# Nanobody changes against a DUF4177 domain-containing protein from Brevibacillus

Target sequence: MEKAIVFYKTRGKDQDEINQRQQTINEFISKKGWQLSKVVHDLEEFNGELLSGDYQYSVLYNTTDIRDFMERTHVYIINIRQGMKIYSAFLNMDITPAHLRKKFGVKLSTNNEDQRKN

Starting nanobody, numbered sequentially along the chain: QVQLVESGGGLVQAGGSLRLSCAASGFISSDGAMRWYRQAPGKEREWVAAILLDSGSTYYADSVKGRFTISRDNAKNTVYLQMNSLKPEDTAVYYCNVLDWGTGTPNKNYWGQGTQVTVSA

Predicted starting complex, target first:
């Protein structure tokens, strides 16, 4: 079962907002058939978990959970380098920037026997 | 081609400290990460800590945060794991890993041989 890690900020949000975000994310992940492996609310913790190699997908509530352009770009690059995809549950779509995937993307080589059309 | 040699493992009493070293030979681009993993008998290998080679940014698994510190010697291709306040649950073989995101190649993933850490009650 493929594992997803979740990130959204809770600072400055009331409990109804937090509950709505979590419900939206739970519904999105359930529809995909992924395992919700971890929910993280701190950006530095999230970046560390991305480097673990334990997950196939990142799920944000929305891109606005990381408002700073440089911080958001850093998250995208780590995900891409780890061979992961990033989704927005609110937008219900893969939000991995194509130009960053092209520049930083992992050429998949599961072993030396696999062909190089990755 | 990168070769990794871990050292510094051993037997230590709970509450004690150990410092692991991982010496890398060969070329590692600044576009990558050095990571520590561990594997206890009968368990899956788990991530412990990482350091990014270009920025020096460090990251830790929840189970070791505040107790373990990953660091790098800029003059040498050597990464350290300072392990403080050790618990019997930290008993495992510790592996050094290099993830090289180098330009124009598949991501290179290099592993060391491992070093045993045993923490007695």
């Amino acid at each position: 079962m493929e594992k997803a890690i979740v990130f959204y900020k809770t600072r400055g949000k009331d409990q109804d907002e937090i509950n709505q975000r979590q419900q939206t994310i739970n519904e999105f992940i359930s529809k995909k058939g992924w395992q919700l492996s971890k929910v993280v609310h701190d950006l530095e913790e999230f970046n560390g978990e991305l480097l673990s190699g334990d997950y196939q997908y990142s799920v944000l509530y929305n891109t606005t959970d990381i408002r700073d352009f440089m911080e958001r770009t850093h998250v995208y690059i780590i995900n891409i380098r780890q061979g992961m995809k990033i989704y927005s549950a609110f937008l219900n779509m893969d939000i991995t920037p194509a130009h960053l995937r092209k520049k930083f993307g992992v050429k998949l080589s599961t072993n030396n026997e696999d062909q190089r059309k990755n | 081609q990168v070769q990794l040699v871990e050292s510094g493992g051993g037997l230590v009493q709970a509450g004690g400290s150990l410092r692991l070293s991982c010496a890398a030979s060969g070329f590692i681009s600044s576009d990558g990460a050095m990571r520590w993993y561990r594997q206890a008998p009968g368990k899956e290998r788990e991530w412990v800590a990482a350091i990014l080679l270009d920025s020096g940014s460090t990251y830790y698994a929840d189970s070791v945060k505040g107790r373990f510190t990953i660091s790098r010697d800029n003059a040498k291709n050597t990464v350290y794991l300072q392990m403080n306040s050790l618990k019997p649950e930290d008993t495992a073989v510790y592996y050094c890993n290099v993830l090289d995101w180098g330009t124009g190649t598949p991501n290179k993933n290099y592993w060391g041989q491992g070093t045993q850490v045993t923490v007695s009650a």

All structures and effects on binding here are computed predictions, not measurements.

## L99I

The binder's L99, in CDR3, only grazes target Q82. Does rearranging so peripheral a side chain matter?

The mutant is a better predicted binder and becomes the baseline. I99 grazes Q82 just as leucine did, so the contacts don't explain the gain.

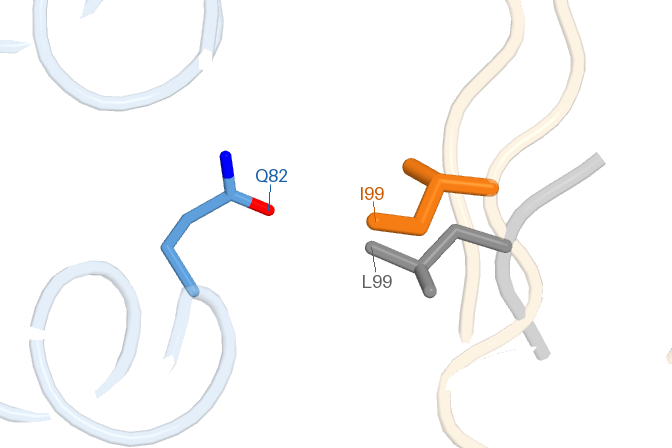
L99I beside target Q82, with the old side chain in gray, the new one in orange and target residues in blue. Here and below, any dashes link polar atoms that lie close in one sampled model; the description keeps to bonds found in a majority of the models.

## D31N + T105A

In the binder's CDR1, D31 forms a salt bridge with target R81. In CDR3, T105 rests against target V106 and hydrogen-bonds to the K107 backbone. What happens without the charge and the hydroxyl?

Predicted binding is about the same, and the baseline stays. N31 holds R81 through a hydrogen bond, while A105 makes no lasting contact. Neither old side chain seems essential, although opposing effects could cancel.

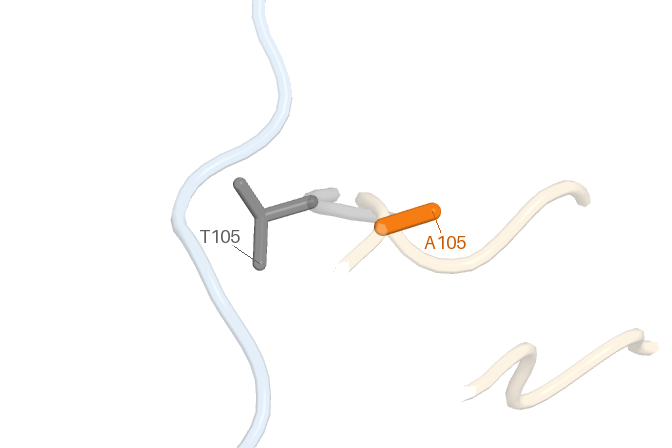
T105A, with the old binder laid onto the new pose and no target residue near enough to draw.

## D31N + I99K

What if the binder gives up the D31 salt bridge to target R81 while lysine replaces I99, at the edge of target Q82?

This is a far poorer predicted binder, with no reliable placement on the target, and it is dropped. Since N31 was tolerated before, suspicion falls on K99, which puts a positive charge in a hydrophobic position.

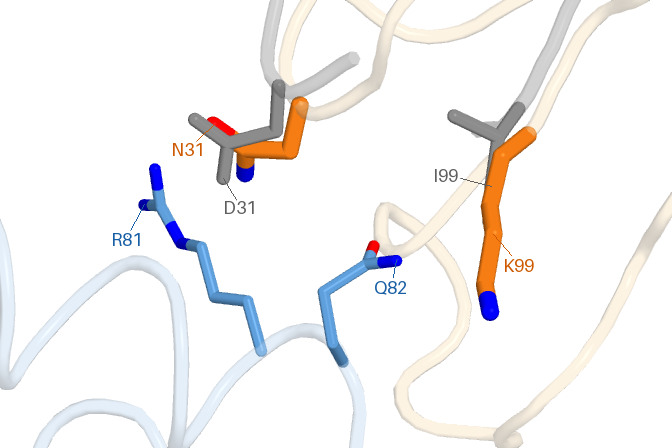
D31N and I99K with target R81 and Q82.

## D31S + Y59D + N107D

The binder's D31 pairs with target R81, and N107 in CDR3 hydrogen-bonds to that arginine's backbone. Y59 in CDR2 lies against target N47, G48 and L51 and hydrogen-bonds to H74. Can serine and two aspartates take over?

The mutant is a much poorer predicted binder, without a dependable pose, so the baseline stands. D59 would replace a broad ring with a negative charge near target E44 and E45, a plausible cause, though the three changes cannot be separated.

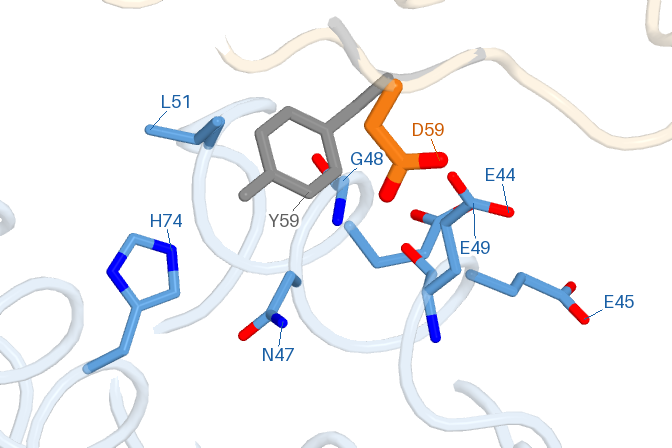
Y59D laid onto the baseline's pose, with target E44, E45, N47, G48, E49, L51 and H74.

## L52I + G102K + T105A

The binder's L52, in CDR2, leans on target L51. In CDR3, G102 has no lasting contact, while T105 touches target V106 and the K107 backbone. How does reshaping both loops play out?

A better predicted binder results, and all three changes carry forward. The pose shifts. I52 still meets target L51, K102 brushes target G105 and V106, and A105 makes a backbone-to-backbone hydrogen bond with target K107.

The binder's T103 now bonds to the target's K103 backbone and packs against F104, and binder G104 pairs backbones with target G105. A closer fit of CDR3 along this stretch may explain the gain, but no single change can claim it.

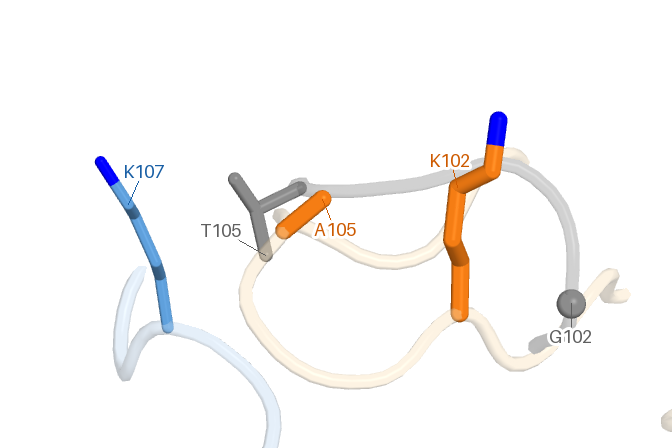
T105A and G102K with target K107, the old binder laid onto the new pose.

## Y59R + I99L

Binder Y59 covers target N47, G48 and L51 and bonds to H74, while I99 skims target Q82. Would arginine, with target glutamates nearby, work alongside a return to leucine?

The pair makes a far poorer predicted binder with an uncertain pose, and is discarded. Leucine was workable in the starting design, so losing the tyrosine is the likelier problem.

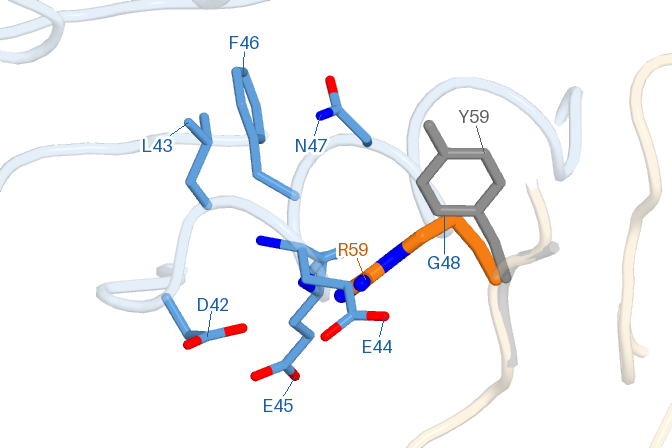
Y59R laid onto the baseline's pose, with target D42, L43, E44, E45, F46, N47 and G48.

## A105G + N109K

In CDR3, binder A105 pairs its backbone with target K107, and binder N109 sits against target D114. What do a more flexible backbone and a lysine near that aspartate bring?

They give a much poorer predicted binder, and neither is kept. No trustworthy pose emerges to show a new salt bridge. Glycine may loosen the loop, or lysine may not fit.

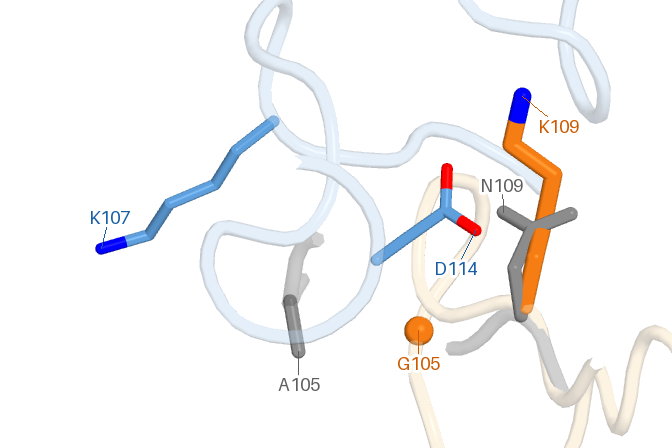
A105G and N109K laid onto the baseline's pose, with target K107 and D114.

## R35F + I52L

Target L51 takes a backbone hydrogen bond from the binder's R35, in CDR1, and packs against binder I52. Would an all-hydrophobic pair suit it?

The mutant is a far poorer predicted binder, cannot be placed with confidence, and is set aside. Earlier baselines carried L52, which points to F35: phenylalanine cannot donate arginine's hydrogen bond.

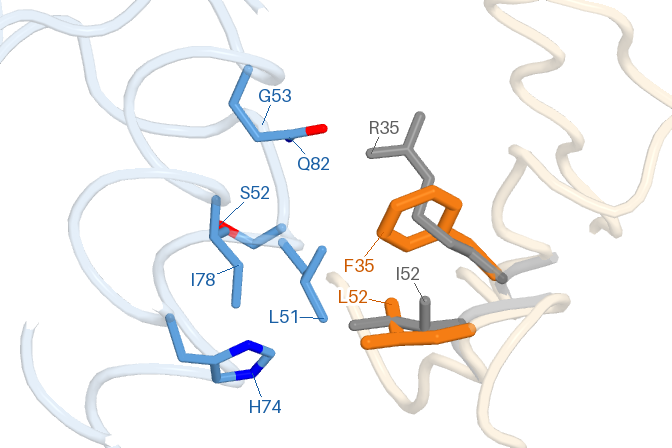
R35F and I52L laid onto the baseline's pose, with target L51, S52, G53, H74, I78 and Q82.

## I99L + W101Q

The binder's W101, in CDR3, packs against target L51 and R81 and hydrogen-bonds to Q82, which binder I99 grazes. Can glutamine stand in for it, with leucine back at 99?

This mutant is a much poorer predicted binder with no settled pose, leaving the baseline unchanged. Glutamine can hydrogen-bond but lacks tryptophan's broad surface, probably the larger loss here.

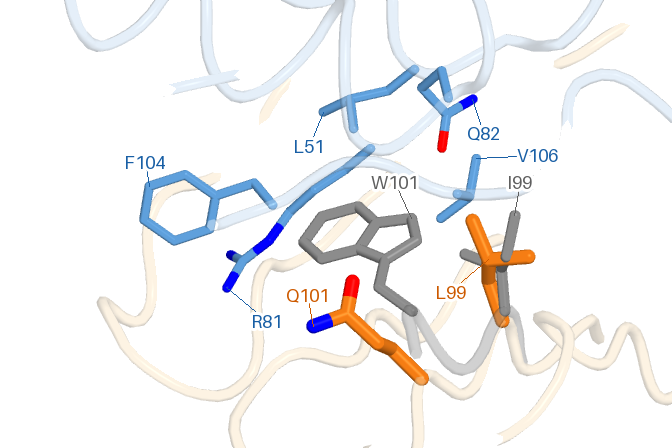
W101Q and I99L laid onto the baseline's pose, with target L51, R81, Q82, F104 and V106.

## Y59R

What does arginine do alone in place of binder Y59, the ring that meets target N47, G48, L51 and H74?

By itself it makes a far poorer predicted binder, again without a reliable pose, and it is not kept. Since aspartate also fared badly, this helical patch seems to favor a flat ring over either charge.

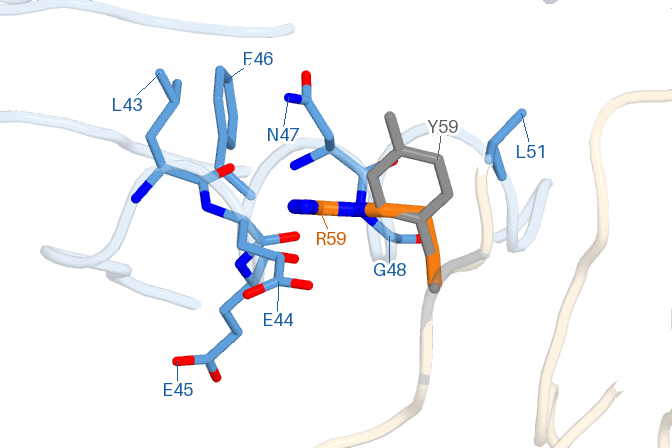
Y59R laid onto the baseline's pose, with target L43, E44, E45, F46, N47, G48 and L51.

## D31N + T103I

Binder D31 is salt-bridged to target R81. Binder T103 bonds to the target's K103 backbone and touches F104. What comes of making the first neutral and the second hydrophobic?

The mutant is a better predicted binder and takes over as the baseline. N31 hydrogen-bonds to R81, which gains a salt bridge with binder D54 in CDR2. I103 loses the hydrogen bond but keeps F104, a natural partner for a nonpolar side chain. Either effect could contribute.

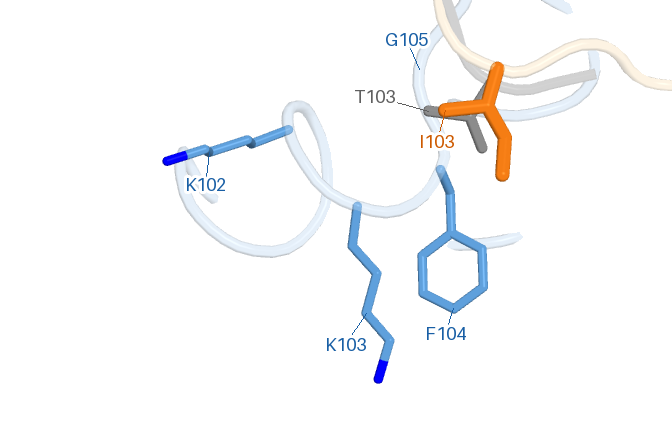
T103I with target K102, K103, F104 and G105.

## W101Y + G104N

Binder W101 spans target L51 and R81 and bonds to Q82, while binder G104 pairs backbones with target G105. How do a smaller aromatic and an added amide fare?

Together they yield a much poorer predicted binder and are rejected. Y101 retains R81 and Q82 but no longer reaches L51, and N104 only skims target G105, V106 and K107. The binder's I103 loses target F104, although framework W47 gains target E49. Tyrosine may be too small to fill tryptophan's place.

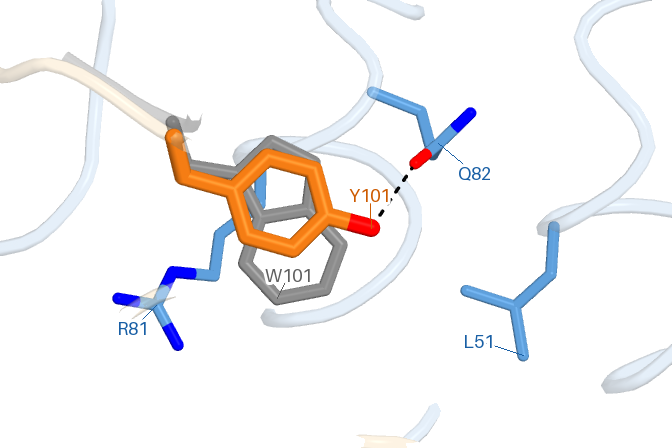
W101Y with target L51, R81 and Q82.

## W101L + N107Q

Both binder positions engage target R81: W101 packs against it while also meeting L51 and Q82, and N107 bonds to its backbone. Will leucine and a longer amide serve?

The result is a far poorer predicted binder whose pose is unresolved, so the baseline holds. Hydrophobicity alone may not replace tryptophan's size and hydrogen bond, and glutamine may overshoot the backbone.

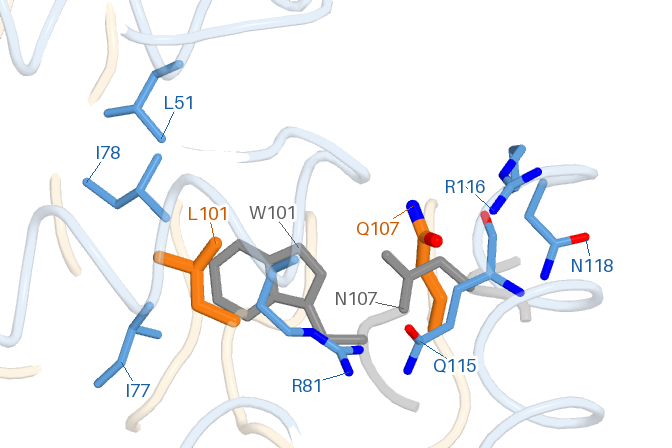
N107Q and W101L laid out with target L51, I77, I78, R81, Q115, R116 and N118.

## A50S + I52V

In CDR2, the binder's A50 and I52 both press on target L51. What follows when one gains a hydroxyl and the other loses a carbon?

The mutant is a much poorer predicted binder and goes no further. S50 and V52 make only glancing contact with L51, suggesting that this leucine needs snug, nonpolar cover.

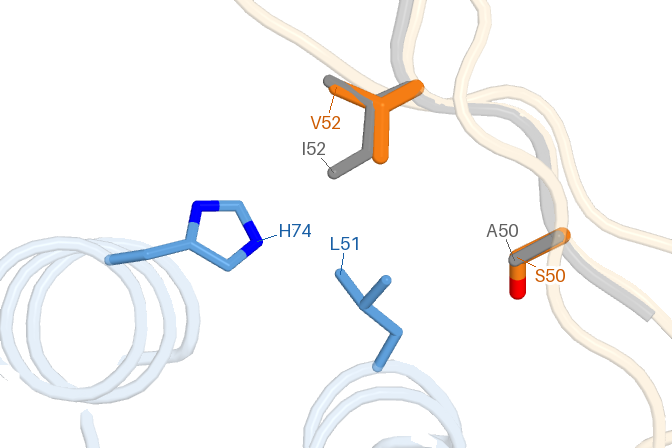
I52V and A50S with target L51 and H74.

## G32A + T58Y

Neither the binder's G32, in CDR1, nor its T58, in CDR2, keeps any contact with the target. Can enlarging them make a difference?

It can: this is a better predicted binder, and the new baseline. A32 and Y58 still make no lasting contact, but binder I52 now also reaches target I78. The effect is presumably indirect, perhaps through the shape of the loops.

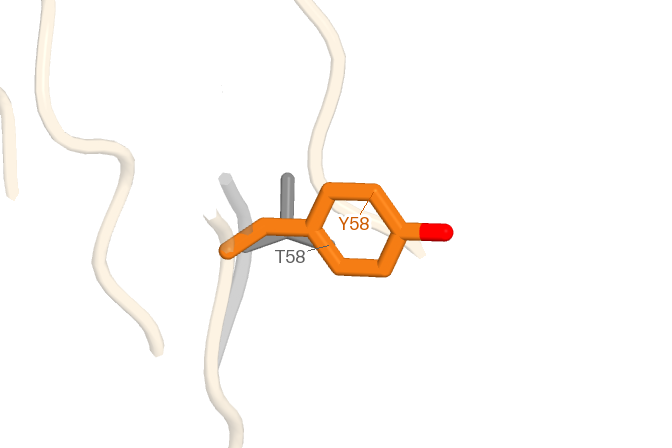
T58Y, with no target residue near enough to draw.

## S57R + G104N

The binder's S57, in CDR2, just brushes target H74, and its G104 now only skims target G105, V106 and K107. What do longer side chains do here?

They make a better predicted binder, and both join the baseline. R57 forms a salt bridge with target E71, and both packs against and hydrogen-bonds to H74. N104 remains marginal, near target G105, V106 and L108, so arginine's reach looks the likelier cause.

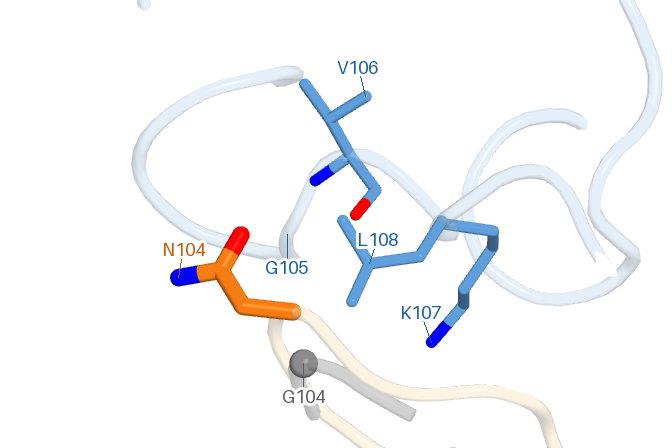
G104N with target G105, V106, K107 and L108.

## N104G

Binder N104 lightly touches target G105, V106 and L108. What happens when it alone returns to glycine?

The mutant is neither a better nor a poorer predicted binder, and the baseline keeps N104. G104 grazes target G105, V106 and K107. This indifference credits the preceding gain to R57, and suggests that W101Y drove the loss in W101Y + G104N.

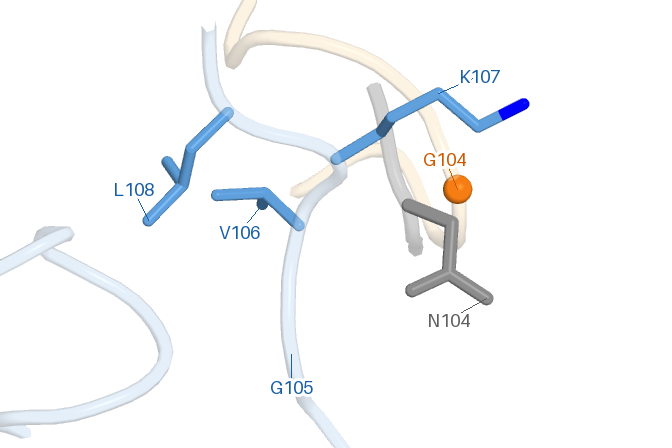
N104G with target G105, V106, K107 and L108.

## R57S + P106L

Binder R57 engages target E71 and H74, whereas P106 in the binder's CDR3 has no lasting contact. How does serine at the first combine with leucine at the second?

The combination is a poorer predicted binder and is not adopted. S57 loses E71 and scarcely meets H74, while L106 merely brushes target V106 and L108. Losing arginine's interactions probably explains the decline.

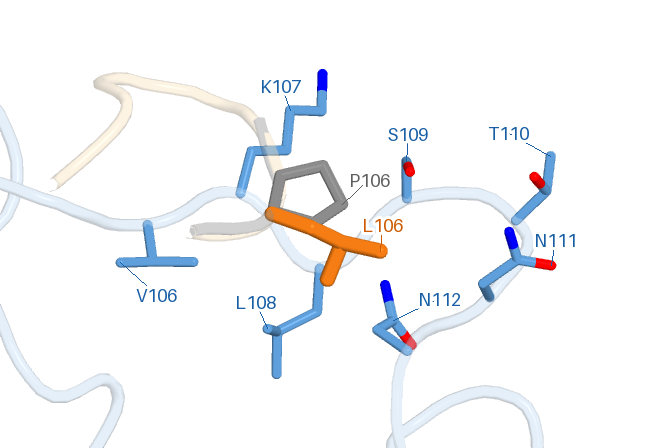
P106L with target V106, K107, L108, S109, T110, N111 and N112.

## W101H + P106N

Binder W101 meets target L51, R81 and Q82, and binder P106 holds no steady partner. Can histidine fill the first role while asparagine replaces the proline?

The mutant is a far poorer predicted binder, with no credible pose, and the baseline remains. Histidine's small ring probably covers too little, and removing proline may also slacken CDR3.

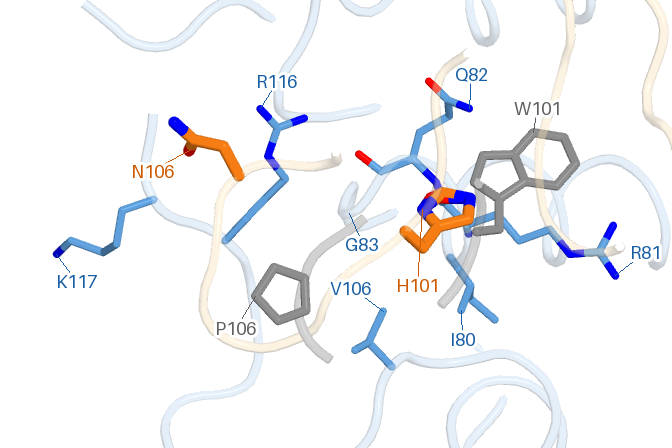
W101H and P106N with target I80, R81, Q82, G83, V106, R116 and K117.

## The best design and what the target favors

The best design carries D31N + G32A + L52I + S57R + T58Y + L99I + G102K + T103I + G104N + T105A. It is a far better predicted binder than the start, with a confidently modelled interface.

Final sequence: QVQLVESGGGLVQAGGSLRLSCAASGFISSNAAMRWYRQAPGKEREWVAAIILDSGRYYYADSVKGRFTISRDNAKNTVYLQMNSLKPEDTAVYYCNVIDWKINAPNKNYWGQGTQVTVSA

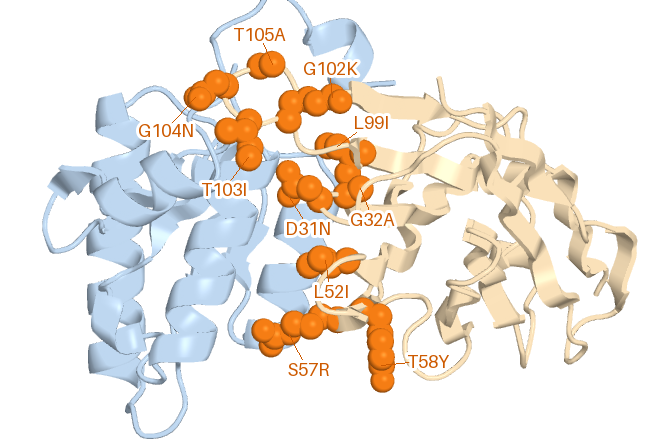
The whole final complex, with the target in pale blue, the binder in pale orange and side chains that differ from the start as orange spheres.

The predictions favor close cover of target L51 by the binder's A50, I52, Y59 and W101, with R35 hydrogen-bonding to its backbone. The binder's framework adds W47 against target G48 and S52, and Y37 on the S52 backbone. The evidence for a large aromatic is most direct at 59. Every mutant lacking W101 also fares far worse, though each carries a second change.

Around that core, the predictions favor well-placed polar partners: binder R57 for target E71 and H74, and binder N31, D54 and N107 for target R81. In CDR3, they favor isoleucine at 99, hydrophobic I103 against target F104, and a backbone running close to target K107. Binder position 104 accepts glycine or asparagine.

They argue against a charge at binder position 59, a smaller residue at 101 and thinner packing at 50 and 52. More tentatively, they disfavor lysine at 99, phenylalanine at 35, and glycine at 105 together with lysine at 109.